Designing a minibinder against UPF0336 protein Kfla_6183

The starting design is a 63-residue minibinder with helices and a strand, and the model cannot place it with confidence on its target, UPF0336 protein Kfla_6183. All structures and outcomes here are computed, and none is measured by experiment.

Target sequence, possibly one domain of the protein: MTIDATMVGRSYTAAETYQVGREKIREFAAAIGDPNPAYTGDDAVAPPTFAFVLGSRALEQLLGDPELGLRLDRIVHGAQKFSWTRPIKAGDEIAATATITTVRKAGDVEVIMYETALTSVAGEPIATSTSTISHNRADA

Starting design: GLTLSEAVERAFERGELEVDLESDDPDDEENQIAKRALLIALRASGEPAPLELMRRSLPRHYQ

A model of the two together, with the target as the first chain:
């Protein structure tokens, strides 16, 4: 076994902050097919699911942690939740930190919950992404 | 039905959004929109492991 309760609280911080650009917001909004004018201009706000983009590099570190031993061909993403104190907007510079909050086991299935905090470089909390993944070790 | 802009406005009014990756209910338009947007977000990120995780978690018709 490579995962247990001692890993609760382990965190992964993206090596660089993410500079939210208005063009990226517009491109993302176009890709999801949302023509809302709120996504354009110098004061553009990002669609809700853009929060996942901001946390992805922290998630990459979590998925790559050799002490977790996660195999991508054996995991699935389960529940996903986002919460905000305010919308993400063009011009934000955001730090992302993913923290393991829960580990549960049922036989060869491991359920990992982690929470990604999105904060401005000034320390303002902006959003939280909460995720659940399941990993099956049966063929290991 | 519910437009994409209305779904977004509802999410921000609540201050939260939950996505049920296991549901394929066509009448839950907000959830269907959110599932597709997550895949697009991961493609936009360029991070290979998070993208593969999402691809395994979504039905093939989103891919």
């Amino acid at each position: 076994m490579t995962i247990d309760a001692t890993m609760v609280g382990r965190s992964y911080t993206a090596a660089e902050t993410y500079q939210v650009g208005r063009e990226k917001i517009r491109e993302f909004a176009a890709a999801i097919g949302d023509p809302n004018p709120a996504y354009t201009g110098d004061d553009a706000v990002a669609p809700p699911t853009f929060a996942f983009v901001l946390g992805s590099r922290a998630l990459e570190q979590l998925l790559g942690d050799p002490e977790l031993g996660l195999r991508l061909d054996r995991i699935v993403h389960g529940a996903q939740k986002f919460s905000w104190t305010r919308p993400i907007k063009a011009g934000d510079e955001i730090a992302a930190t993913a923290t393991i909050t829960t580990v549960r086991k049922a036989g060869d299935v491991e359920v990992i919950m982690y929470e990604t905090a999105l904060t401005s470089v000034a320390g303002e909390p902006i959003a939280t992404s909460t995720s659940t993944i399941s990993h099956n070790r049966a063929d290991a | 039905g519910l437009t994409l802009s209305e779904a977004v406005e509802r999410a921000f009014e609540r201050g939260e959004l939950e996505v049920d990756l296991e549901s394929d209910d066509p009448d839950d338009e907000e959830n269907q929109i959110a599932k597709r947007a997550l895949l697009i977000a991961l493609r936009a990120s360029g991070e290979p492991a998070p993208l593969e995780l999402m691809r395994r978690s979504l039905p093939r018709h989103y891919q």

Every mutant is made by editing the incumbent, the best binder design so far, and is compared with it.

1. Problem: Phe12Met alters the first helix and Arg56Ile the third, where neither old residue has reliable contacts. What follows? Solution: By the model, binding is about as likely as before. The placement remains uncertain, and the starting design stays the incumbent.

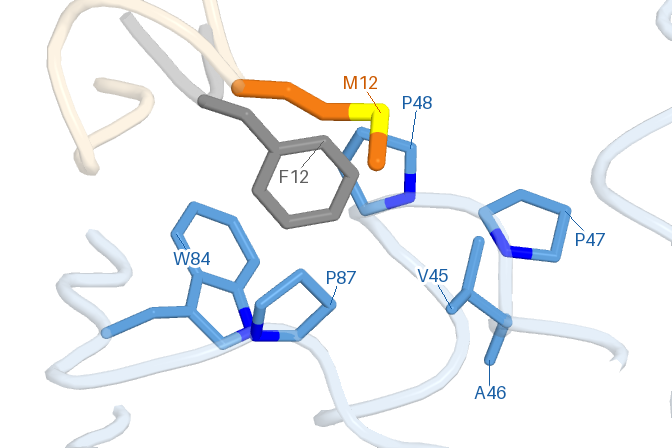
Phe12Met, with the old side chain in gray, the new one in orange, and target residues including Pro47, Pro48 and Trp84 in blue. Each close-up shows one of several predicted models, with close polar atoms joined by dashes; only those that persist from model to model count as bonds in the text.

2. Problem: Ser5Thr adds a methyl group in the first helix, at a position with no defined partner. Does it matter? Solution: The predicted chance of binding hardly moves. The binder still has no settled position, and the edit is dropped.

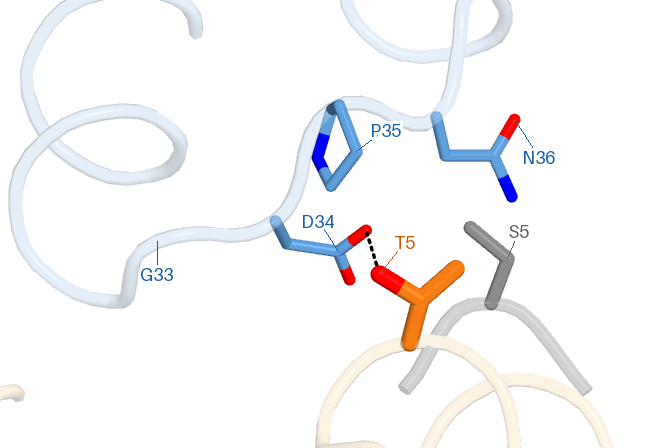
Ser5Thr beside target Gly33, Asp34, Pro35 and Asn36.

3. Problem: Ala37Gln in the second helix comes with Pro50Leu in the third, again with no contacts to go on. How does the mutant fare? Solution: It is more likely to bind, by the model, and becomes the incumbent. The binder now has a defined position, with Gln37 against target Ile32 and Thr49, hydrogen-bonding to the latter, and Leu50 against target Ser56 and Leu59. Removing proline may also steady the helix, but neither edit can be credited alone.

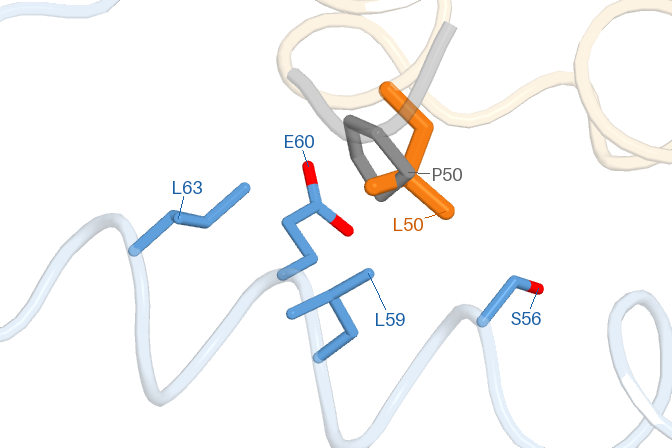
Pro50Leu with target Ser56, Leu59, Glu60 and Leu63.

4. Problem: Glu16, in the binder's strand, touches target Ser83 and forms a salt bridge with target Lys81. What does Glu16Val do? Solution: The model rates binding more likely, and the edit is kept. Val16 rests on target Lys81, and binder Leu21 reaches target Ala79. Valine's preference for strands may outweigh the loss of the salt bridges from binder Glu16 and Glu18 and of the hydrogen bond from binder Gln37.

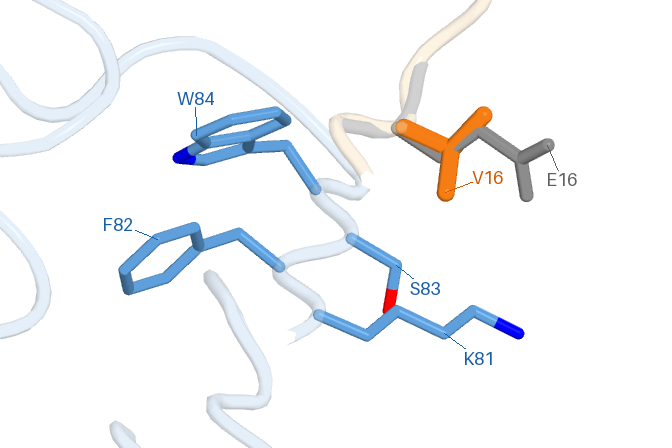
Glu16Val along target Lys81, Phe82, Ser83 and Trp84.

5. Problem: Binder Val19 pairs its backbone with target Gln80. Leu21, in the following loop, does so with target Gly78 and also touches His77 and Ala79. What comes of Val19Thr with Leu21Trp? Solution: This mutant is far less likely to bind, by the model, and is discarded. It can no longer be placed reliably. Added polarity at 19 or bulk at 21 may upset the strand pairing.

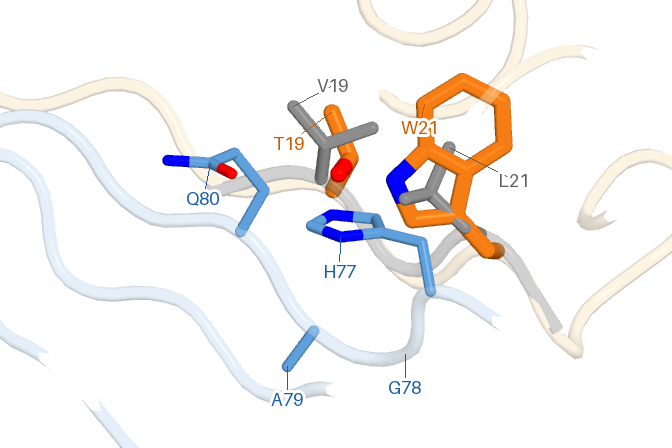
Leu21Trp and Val19Thr with target His77, Gly78, Ala79 and Gln80.

6. Problem: Binder Gly15, Val19 and Leu21 make backbone hydrogen bonds to target Trp84, Gln80 and Gly78 respectively, and second-helix Ala41 touches target Phe28 and Thr49. How do Gly15Tyr, Val19Asn, Leu21Tyr and Ala41Val act together? Solution: Binding becomes far less likely in the model, so the incumbent stands. No dependable placement remains. Disturbed backbone pairing is a plausible cause, though no single edit can be blamed.

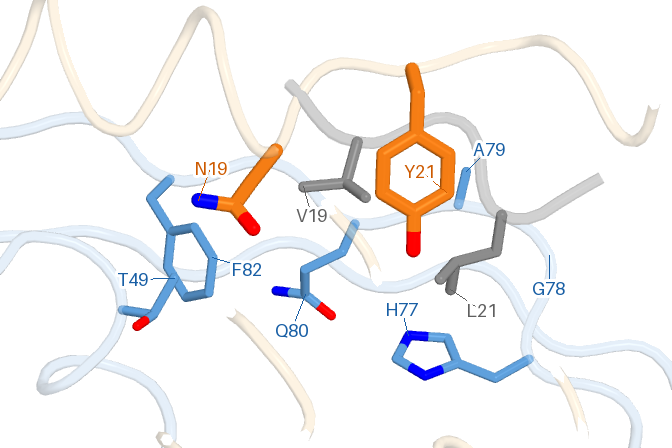
Leu21Tyr and Val19Asn, laid onto the earlier design's pose, near target His77, Gly78, Gln80 and Phe82.

7. Problem: Leu38Val shortens a second-helix side chain that meets target Phe52, Gln80 and Phe82. Which way does the prediction go? Solution: The mutant is more likely to bind, by the model, and takes over. Val38 keeps target Gln80 and Phe82 but leaves Phe52. Binder Ala11 reaches target Trp84, binder Glu22 reaches target Val76, and binder Gln37 regains its hydrogen bond, so the benefit may come from a small shift of the whole binder.

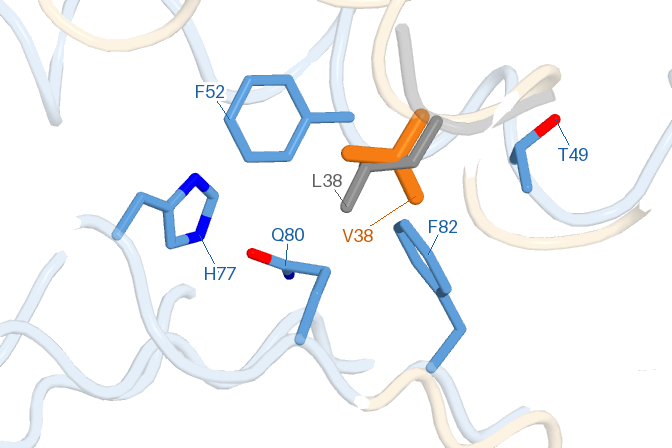
Leu38Val among target Phe52, Gln80 and Phe82.

8. Problem: The binder's strand residue Leu17 lies against target Phe82 and Trp84 and pairs its backbone with the former. What is the effect of Leu17Val? Solution: The modelled likelihood of binding is much the same, and leucine stays. Val17 keeps these interactions, although the first helix loses some contact. Either hydrophobic side chain seems to serve.

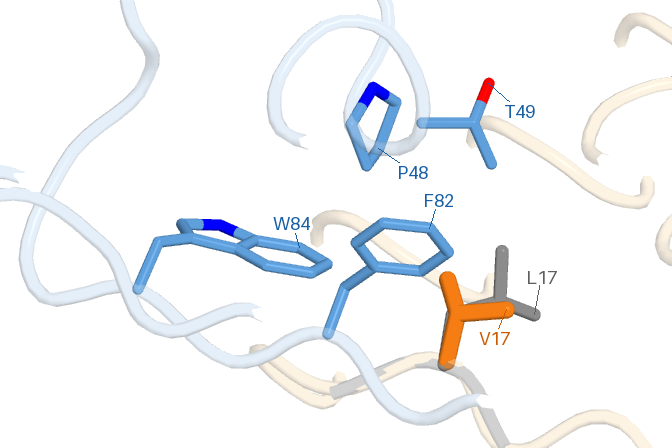
Leu17Val with target Pro48, Thr49, Phe82 and Trp84.

9. Problem: Leu21Pro changes the loop residue that spans target His77 to Ala79 and bonds to the Gly78 backbone. What happens? Solution: The model finds the mutant far less likely to bind, and it is set aside. Pro21 touches only target Gly78, without the hydrogen bond, and binder Glu22 loses contacts too. Proline has no amide hydrogen and restricts the backbone, which probably unfastens this end of the pairing.

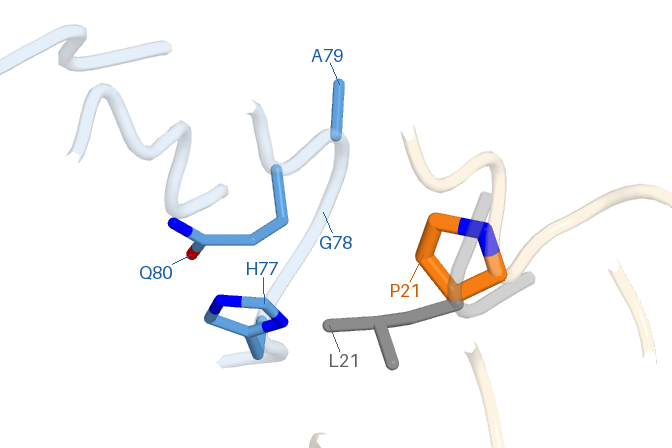
Leu21Pro beside target His77, Gly78 and Ala79.

10. Problem: Val8, in the binder's first helix, leans on target Pro48. How does the polar replacement Val8Asn compare? Solution: Binding is more likely, by the model, and this mutant becomes the incumbent. Asn8 still touches target Pro48, now joined by binder Ala11, and hydrogen-bonds to target Asp34. An amide probably suits that nearby carboxylate better than a hydrocarbon does.

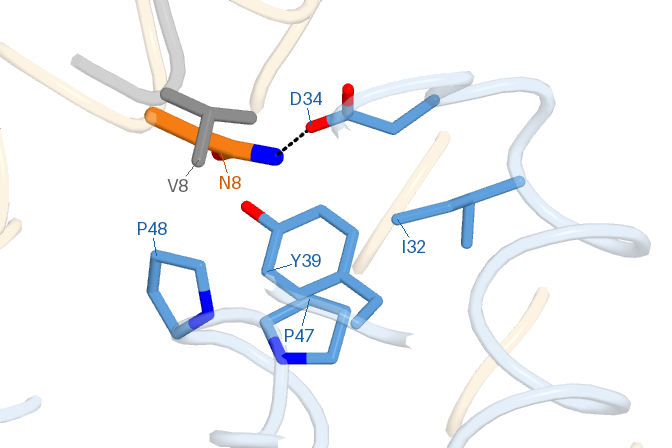
Val8Asn near target Asp34, Tyr39 and Pro48.

11. Problem: The binder's second-helix Leu42 touches target Phe52. Its loop residue Glu47 contacts target Ser56 and forms a salt bridge with Arg57, but lies near the like charge of target Glu60. What do Leu42Ala and Glu47Ser bring? Solution: The model sees binding as about equally likely, and neither edit is kept. Ser47 hydrogen-bonds to target Glu60. Ala42 scarcely reaches target Phe52, which binder Val38 and Met54 now contact. Gains and losses may cancel.

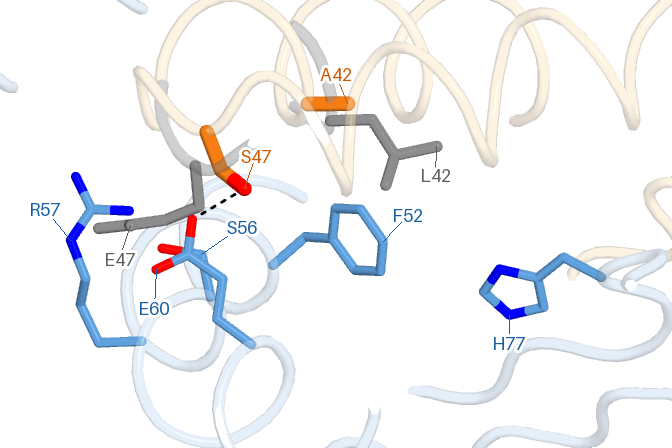
Glu47Ser and Leu42Ala with target Phe52, Ser56, Arg57 and Glu60.

12. Problem: Leu4Ala, Val19Ile, Val38Leu and Leu42Ala come together. Beforehand, first-helix Leu4 covers target Ile32 to Asp34, Val19 pairs with target Gln80, Val38 meets target Gln80 and Phe82, and Leu42 meets target Phe52. What is the net result? Solution: By the model, the mutant is far more likely to bind, and all four edits carry forward. Ile19 preserves the pairing, Leu38 adds target Phe52, and both new alanines only graze the target. Binder Ile40, Ala44 and Ser45 gain contacts with target Phe28, Lys24 and Val53 respectively. Since valine was favored at 38 earlier, leucine may fit best with a small neighbor at 42, but the edits are not separated.

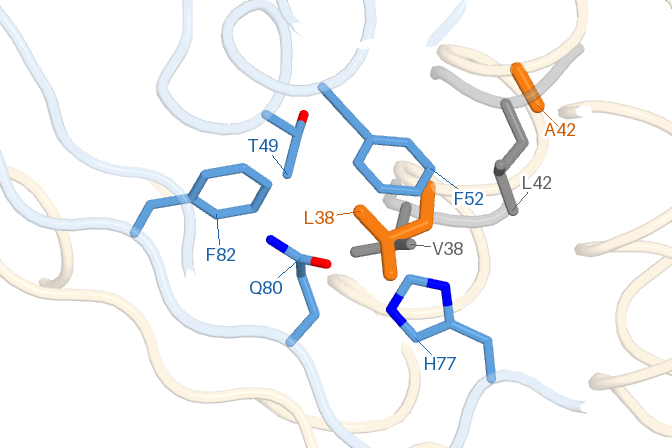
Val38Leu and Leu42Ala among target Phe52, Gln80 and Phe82.

13. Problem: Phe12Ser removes a first-helix ring that lies against target Pro47, Pro48 and Pro87. How does the model respond? Solution: It rates binding about as likely as before, and the incumbent remains. Ser12 only brushes target Pro48. The lost contacts do not explain the tie, though the ring may simply contribute little.

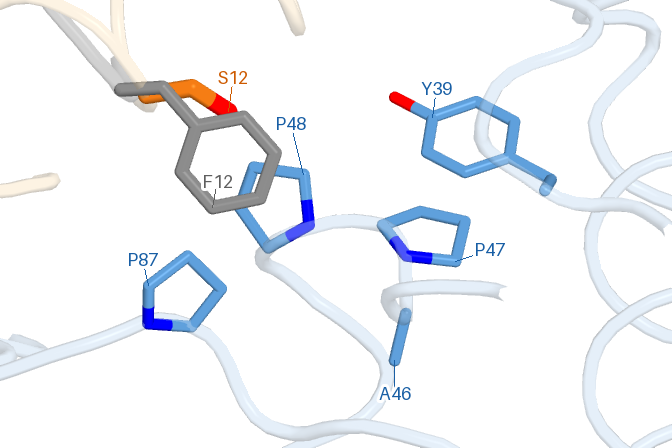
Phe12Ser near target Pro47, Pro48 and Pro87.

14. Problem: Binder Ser5 now hydrogen-bonds to target Asp34. What does Ser5Gly change? Solution: The computed chance of binding stays level, and serine is retained. Gly5 makes almost no contact with target Asp34. The bond may be dispensable because binder Asn8 engages the same residue.

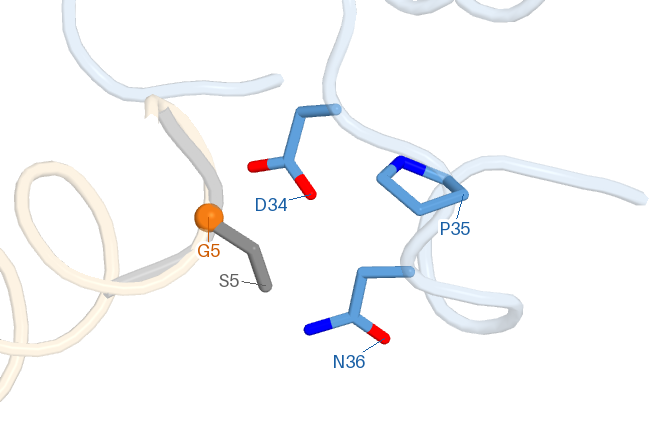
Ser5Gly beside target Asp34, Pro35 and Asn36.

15. Problem: Ala41, in the binder's second helix, sits against target Phe28 and Phe52. How does Ala41Phe fare among these rings? Solution: The mutant is less likely to bind, by the model, and is dropped. Phe41 touches target Phe28, Ile32, Pro47, Thr49, Phe50 and Val53. However, binder Ile40 leaves target Phe28, and binder Ala44 loses its bond to target Lys24. The ring may wedge the helix out of position.

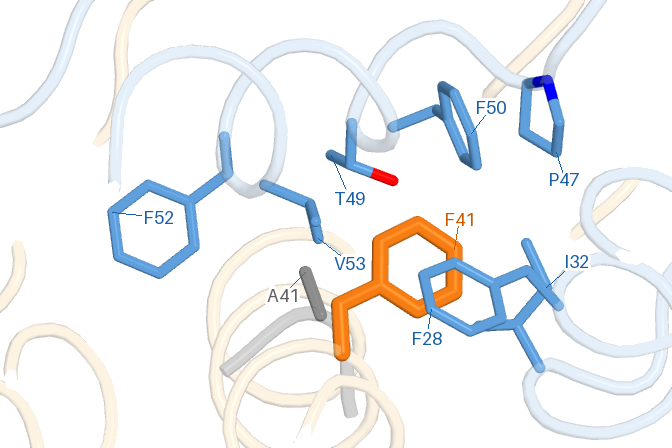
Ala41Phe with target Phe28, Ile32, Thr49, Phe52 and Val53.

16. Problem: In the binder's third helix, Leu50 touches target Phe52 and Ser56, Met54 touches target Phe52 and His77, and Ser57 bonds to that histidine's backbone. Its terminal Gln63 has no lasting partner. What results from Leu50Ile, Met54Ile, Ser57Ala and Gln63Arg? Solution: The predicted likelihood of binding is essentially unchanged, so the incumbent stays. Both isoleucines keep the old partners, and Ile50 adds target Leu59 and Glu60. Ala57 touches target His77 without the bond, binder Arg56 loses its bond to target Ile75, and Arg63 stays free. Extra packing may offset the losses.

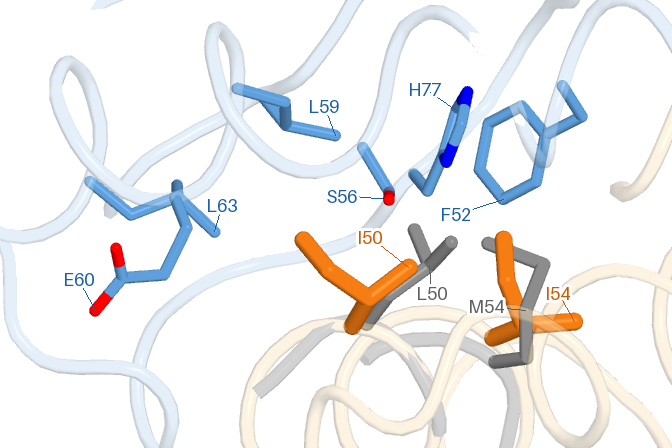
Leu50Ile and Met54Ile with target Phe52, Ser56, Leu59 and His77.

17. Problem: Ala41Asn puts an amide where alanine meets target Phe28 and Phe52. How does it compare? Solution: Binding is less likely, by the model, and alanine stays. Asn41 keeps both partners, adds target Val53 and bonds to the backbone of target Thr49. Elsewhere, binder Leu38 loses target Gln80, and the third helix loses interactions with target Leu72 and Asp73. As with phenylalanine, added size may shift the binder, and burying an amide may cost more than its bond repays.

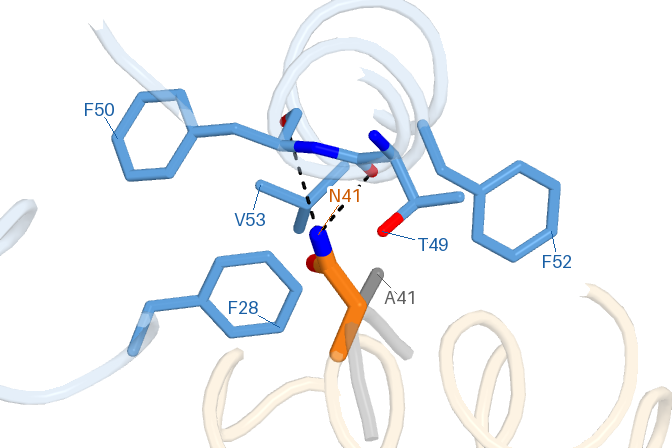
Ala41Asn with target Phe28, Thr49, Phe52 and Val53.

The best design overall is mutant 12, which the model rates far more likely to bind than the start. It carries Leu4Ala, Val8Asn, Glu16Val, Val19Ile, Ala37Gln, Leu42Ala and Pro50Leu, with position 38 back at leucine.

Final design: GLTASEANERAFERGVLEIDLESDDPDDEENQIAKRQLLIAARASGEPALLELMRRSLPRHYQ

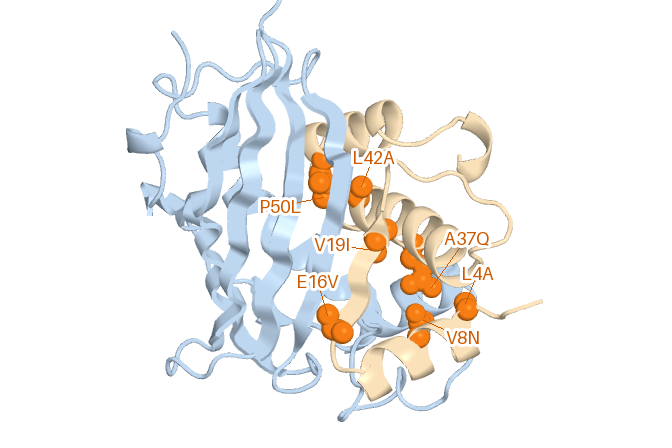
The whole final complex, with the target in pale blue, the binder in pale orange and the side chains that differ from the start as orange spheres.

Against this target, the predictions favor a binder whose backbone at 15, 17, 19 and 21 pairs with target Trp84, Phe82, Gln80 and Gly78. Along that stretch of the binder they favor valine over glutamate at 16, accept leucine or valine at 17 and isoleucine or valine at 19, and keep leucine at 21.

In the binder's helices, the favored arrangement has amides at 8 and 37 bonding to target Asp34 and Thr49, a small alanine at 41, and hydrophobic side chains at 38, 50 and 54 around target Phe52, with Leu38 accompanied by Ala42. The binder's side chains at 5 and 12 appear to matter little. The predictions argue against proline at 21 and larger residues at 41, even when these add contacts. Aromatic residues at 21 and polar ones at 19 also look best avoided, although they are tested only in combination.